The starting design was a 75-residue helical minibinder, modelled with three of its helices lying against a mostly helical surface of the SAV-6107-like HEPN domain-containing protein from Nocardia. Nothing here was measured: the structures and all conclusions about binding came from computer predictions.

Target sequence: MSDQFGHRPRRRPRRARAPRPTVAQRLAAVDRLLDGEVSDAGGVWSRATAWILRLALEQAVDDLWRRVAPDLVRCPMRAQLLALRVYATPATAARVGALWAALSRAVHHHDYDLAPAVADLRRWREQTADLAAELATTGRAPEFAWVHRELD

Starting binder: DDDDDDDDDEFAALDSDSFGRDIQRFLKAAVRRGVRDPDELEELRREYVPGISDAIFEDLIAVIRALRKDFARRR

Predicted complex (target, then binder):
Amino acid sequence: MSDQFGHRPRRRPRRARAPRPTVAQRLAAVDRLLDGEVSDAGGVWSRATAWILRLALEQAVDDLWRRVAPDLVRCPMRAQLLALRVYATPATAARVGALWAALSRAVHHHDYDLAPAVADLRRWREQTADLAAELATTGRAPEFAWVHRELD
Amino acid sequence: DDDDDDDDDEFAALDSDSFGRDIQRFLKAAVRRGVRDPDELEELRREYVPGISDAIFEDLIAVIRALRKDFARRR
């Protein structure tokens, strides 16, 4: 049962949410879904899993920008992903973009599309974790000296 | 939601290493040279990324603005 704060006026400013889930918390939620999976011909379970993975990946990108270029957080996600070309290696930027596109397709597909197999969801979960870890170390490495030299 | 925009397909194609390098070069040139004028940005677009859509170009302009804003703030 979710926590509702409607009875305590002092707890305004309105509906205080819990802090945003971390990448690790989102991946743990995915792991619980993958451990408890049931047959789902409608693809609702697989779409929810892909959706949480996309949120985790987007959070990893957002965490990077809050660290190195906070105004990028306000840009559309596609613009944020394009900006990775400046801060990450081309290979990392390409992998993040490709994973994001794959997760977006999985989230947006309708009933007559093939739902992702469990193996795909598990692979995407591992890719998300790997890329999130890589993004967490991005921003101060010498290969990004171009950005910092121009700003200094 | 059903966003069947050419931009999403084009974005997926941007995972090519060579196309990613062209975008990096465009962003680097725009930031290094301090380009803000729309006509000059269109010149850089034609020079570095002539095949991109207007929607991707708008996203790149948003990146340029954000990077310049962060540069000014970090001072």

On the binder's first helix, F11 sat among target R78, L81, L82 and W100. The second helix brought Q24 up to target R85, L27 to V86 and K28 to W146. The fourth laid L60, V63, A66 and L67 along a largely nonpolar strip that included target L72, A79, L82, A83 and Y87, with salt bridges from binder D59 to target R78 and from binder R73 to target D71. Each mutant was compared with the parent sequence, meaning the best design up to that point, and mutations always refer to the binder.

With Q24E, the binder was predicted to hold the target more tightly. The glutamine had rested against target R85 and hydrogen bonded to its backbone, while the glutamate kept the contact without that bond. A negative charge beside an arginine was plausibly worth more, although no salt bridge appeared. Farther off, binder D70 gained a backbone hydrogen bond to target D71, and binder F71 left target L151. This mutant became the parent sequence.

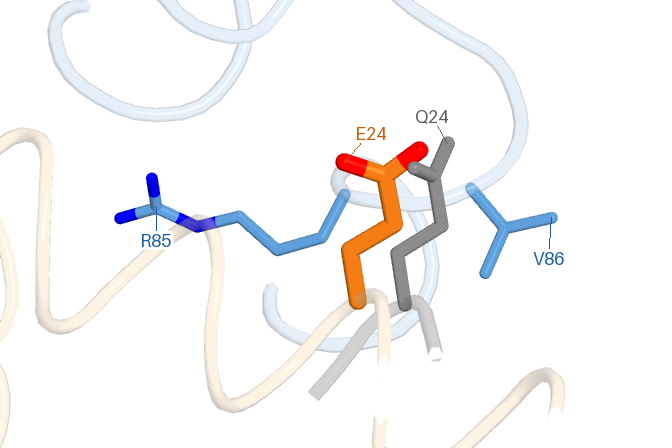
Q24E beside target R85 and V86, with the old side chain in gray, the new one in orange and target residues in blue. Only one of the repeated predictions is pictured each time, with dashes for its possible hydrogen bonds; the text counts only contacts that most of the models share.

Once A66H was in the sequence, expected affinity was much lower. The alanine, on the fourth helix, had fitted against target D71 and L72, and with histidine the complex could not be placed reliably. I would infer that an imidazole ring needed more room than that methyl group had. The alanine was kept.

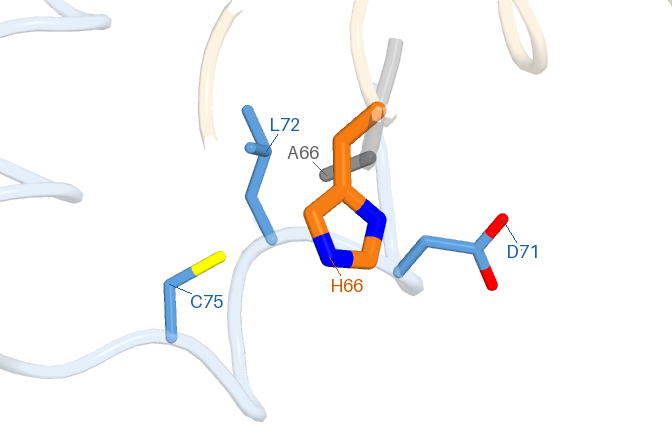
A66H with target D71, L72 and C75.

The predicted effect of A66K on binding was strongly detrimental. Lysine might in principle have paired with target D71, but no trustworthy binding arrangement emerged to replace the alanine's close fit. A flexible side chain fared as poorly as the ring, which again suggested limited space.

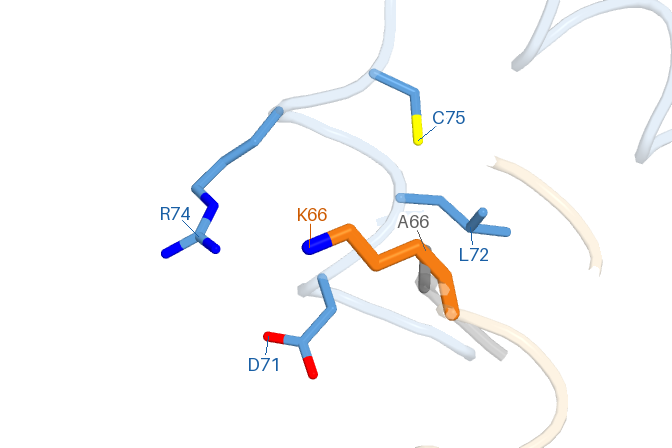
A66K among target D71, L72, R74 and C75.

When introduced into the same parent, A66R greatly impaired modelled binding. It too left the binder without a well-defined position. Histidine, lysine and arginine are all much bigger and more polar than alanine, so the simplest reading was that the spot against target D71 and L72 suited something small and nonpolar, though size and polarity could not be separated.

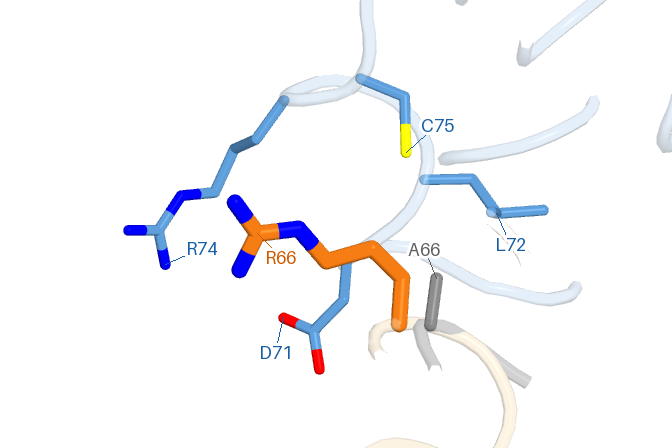
A66R among target D71, L72, R74 and C75.

The R32I mutant roughly matched the parent sequence in the predictions. In that parent, the arginine on the second helix had no consistent partner on the target. Isoleucine touched target E150, and binder D7 picked up target R78, but a hydrocarbon side chain has little to offer a carboxylate, which may be why nothing was gained overall. The arginine stayed.

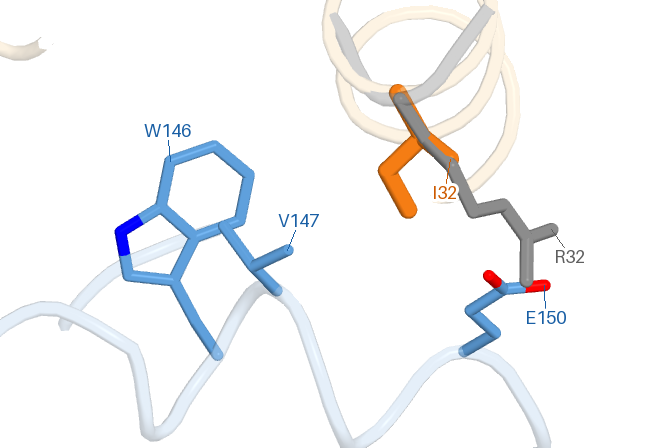
R32I near target W146, V147 and E150.

With A62N, the binder was predicted to hold the target more loosely. The alanine had only grazed target C75, and asparagine did no more than graze C75 and P76, finding no hydrogen bond for its amide. Elsewhere, binder K28 lost target W146 and binder E24 came near the like-charged target E143, while binder D7 reached target R78 and binder K69 drew away from target R74. The unfavorable shifts may have outweighed the helpful ones, and asparagine is also a poorer helix former. The mutation was dropped.

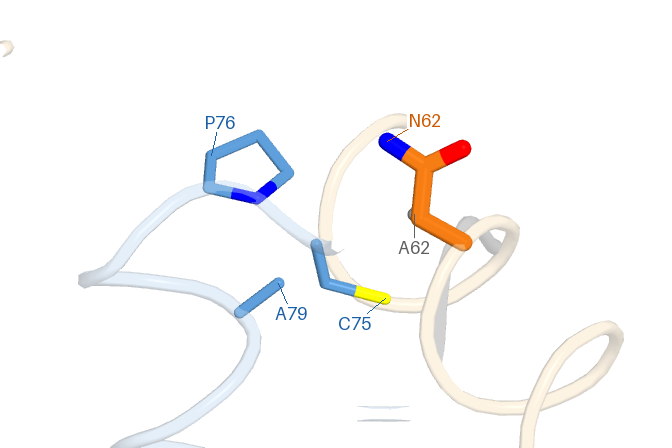
A62N next to target C75, P76 and A79.

Once L67Y was in place, computed affinity fell sharply. The leucine had nestled against target L72 and Y87, whereas the tyrosine mutant gave no dependable model of the complex. A rigid ring ending in a hydroxyl was probably too long or too polar for that site, so leucine was retained.

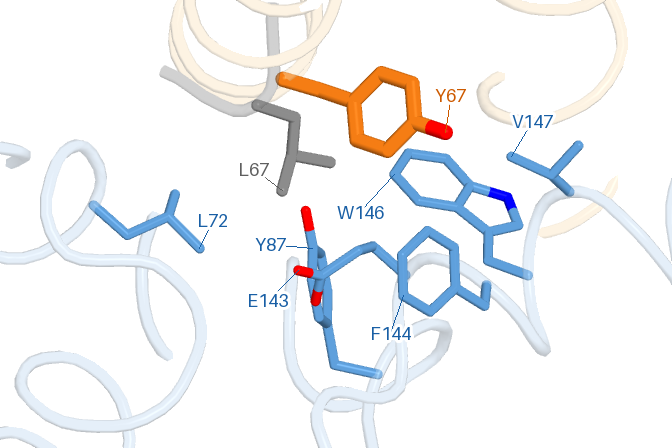
L67Y with target L72, Y87, E143, F144, W146 and V147.

The effect of L60I on predicted binding was severely detrimental. Binder L60 had leaned on target L82, and its isomer left the docking uncertain. Size and hydrophobicity were unchanged, so shape was the likely issue: isoleucine branches right beside the backbone, which restricts it in a helix and puts its bulk in a different place. That remained an inference, and the leucine stayed.

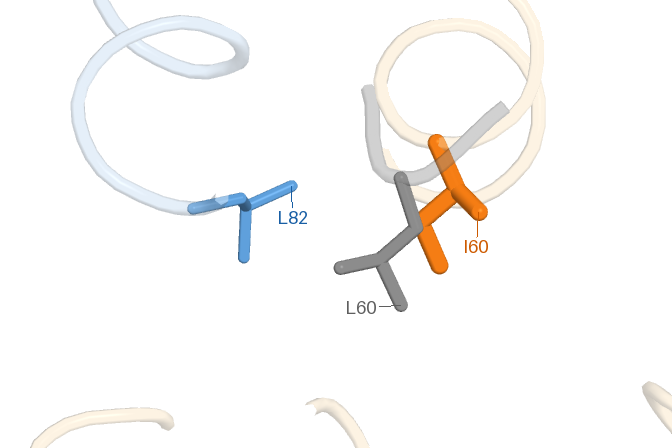
L60I opposite target L82.

Introducing D8E had essentially no effect on modelled binding. The aspartate, on the first helix, had just brushed target R78 and W100, and the longer glutamate reached properly onto W100 and S104. Binder D7 and F71 also gained contacts, with target R78 and L151 respectively, but binder F11 lost R78. These changes may have cancelled out, and the mutation was not carried forward.

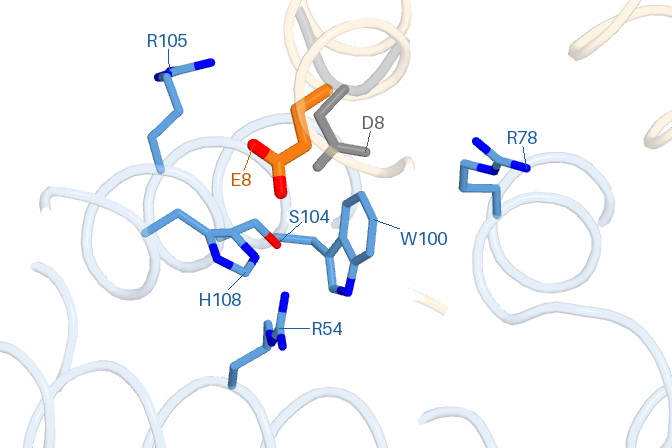
D8E with target R54, R78, W100, S104, R105 and H108.

The G20Y mutant fell far short of the parent sequence in the predictions. The glycine, on the second helix, had lain just within reach of target R85, and with tyrosine no credible complex was found. A glycine with little contact can look like free space, but here it may have been what let the helix approach the target. It was kept.

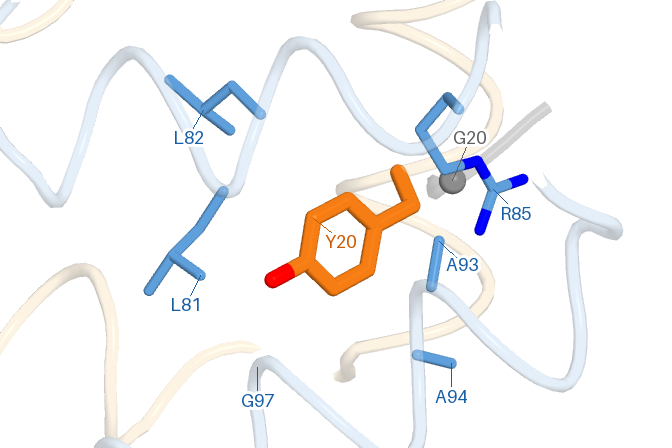
G20Y with target L81, L82, R85, A93, A94 and G97.

With E24K, the binder was predicted to hold the target far more loosely. Glutamate had lain against target R85, and reversing the charge left no convincing bound arrangement. Repulsion between lysine and arginine would explain it, and would fit the whole series at this position, where negative did better than neutral and positive did worst. The glutamate remained.

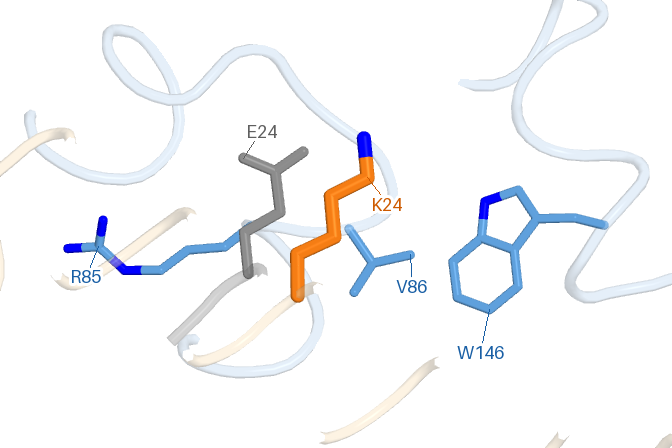
E24K beside target R85, V86 and W146.

Once I23A was in the sequence, expected affinity was much higher. The isoleucine, on the second helix, had pressed against target L82, while alanine only skimmed it, and the binder settled into a different position. Binder F11 left target R78, L81 and L82 and gained S104, and binder L14 moved onto R78 and L81. My inference was that the bulky isoleucine had been propping the binder away from a better fit, so giving up a local contact helped the wider interface. This mutant became the new parent sequence.

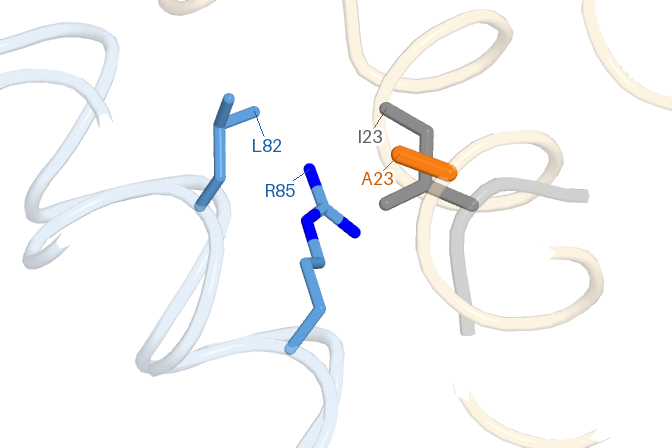
I23A next to target L82 and R85.

The predicted effect of D70H on binding was favorable. The aspartate, on the fourth helix, had touched target A69 and hydrogen bonded to Y87, but sat close to the negative charge of target D71. Histidine kept A69, lay against target F144 and hydrogen bonded to E143. Removing a repulsion while adding a ring able to donate a hydrogen bond plausibly suited this acidic and aromatic corner. Binder E10, K28 and V31 also gained contacts with target R78, V86 and W146 respectively, while binder L67 left target Y87 and binder R74 lost its bond to the backbone of target V68. The histidine joined the parent sequence.

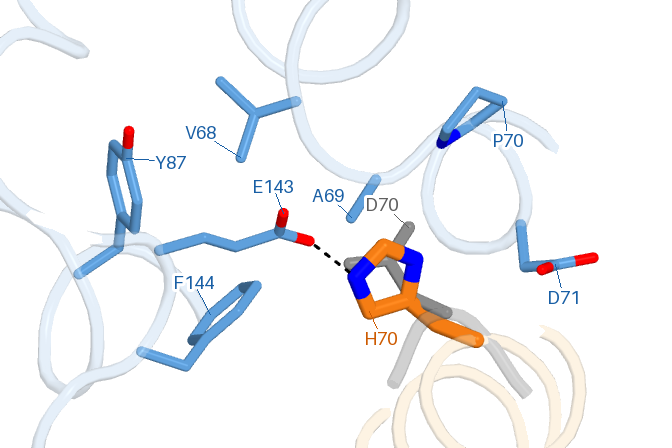
D70H with target V68, A69, P70, D71, Y87, E143 and F144.

Introducing K69L made no real difference to modelled binding. The lysine had touched target D71 while lying near the like-charged target R74, and leucine kept the contact without the repulsion. Between an acid and a base, the positive charge may have been helping about as much as it hurt. The lysine stayed.

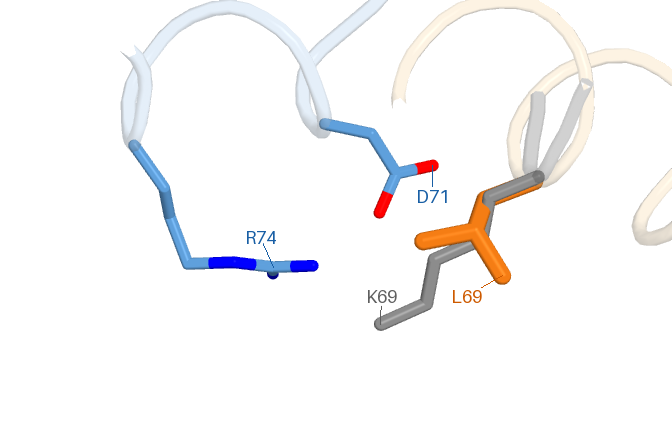
K69L by target D71 and R74.

The F19E mutant badly underperformed the parent sequence in the predictions. The phenylalanine had made only glancing contact with target L82, and glutamate had no lasting contact at all. The binder shifted, with F11 losing target A101 and S104 and E10 losing target R78, and new hydrogen bonds from binder G20 to target R85 and from binder H70 to target V68 did not compensate. So slight a direct contact hardly explained the loss; perhaps the ring supported the binder's own core and held the first helix in place. It was retained.

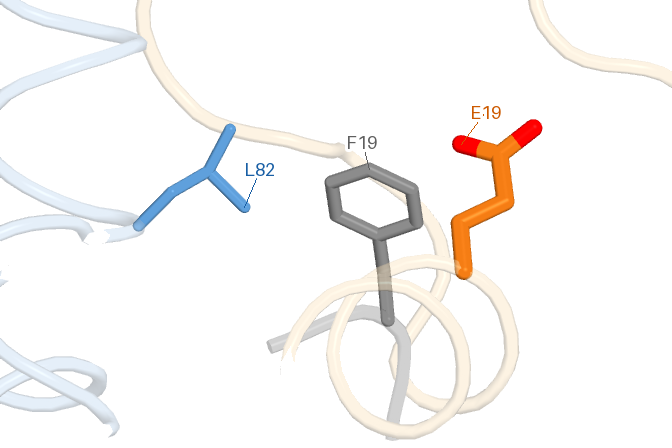
F19E near target L82.

With R21G, the binder was predicted to hold the target about as well as the parent did. The arginine, on the second helix, had been at the very edge of target R85, and glycine made no regular contact. That side chain apparently contributed little, and the parent sequence was unchanged.

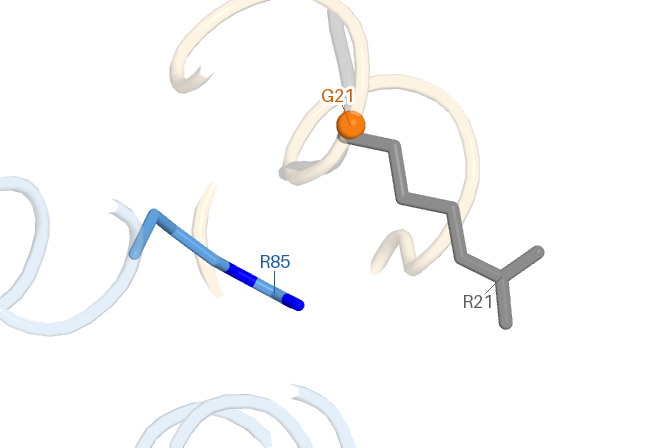
R21G near target R85.

Once R21M was in the sequence, expected affinity was about the same. Methionine brushed target R85 just as the arginine had. With neither length nor charge seeming to matter, this looked like a peripheral position, and the mutation was not adopted.

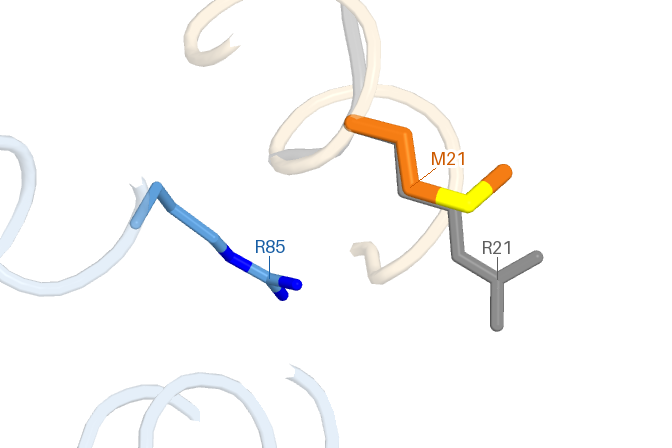
R21M near target R85.

The best design overall carried I23A, Q24E and D70H. It was predicted to bind far better than the starting design, with a confidently modelled interface.

Final binder: DDDDDDDDDEFAALDSDSFGRDAERFLKAAVRRGVRDPDELEELRREYVPGISDAIFEDLIAVIRALRKHFARRR

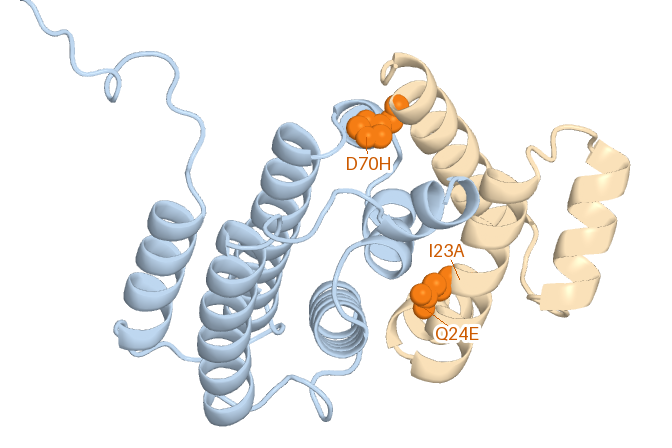
The whole final complex, with the target in pale blue, the binder in pale orange and the side chains that differ from the start as orange spheres.

For this target, the predictions favored a closely fitted nonpolar center: leucine at binder position 60 against target L82, leucine at 67, which ended up against target F144, and small residues at 20, 23 and 66, near target R85, L82 and L72 respectively. They also favored keeping phenylalanine at 19, an acid at 24 beside target R85, and histidine over aspartate at 70, by target E143 and F144. In the final model, binder F11 and L14 covered the surface around target W100, V63 met target L72, A79 and A83, and binder E10, D15, D17 and D59 formed salt bridges with target R78, R85 and R105, although none of those positions was tested by mutation. Binder positions 8, 21, 32 and 69 tolerated the changes tried. The things to avoid, by these predictions, were large side chains at 20 and 66, isoleucine at 23 or 60, tyrosine at 67, asparagine at 62, a negative charge at 19 and a positive one at 24.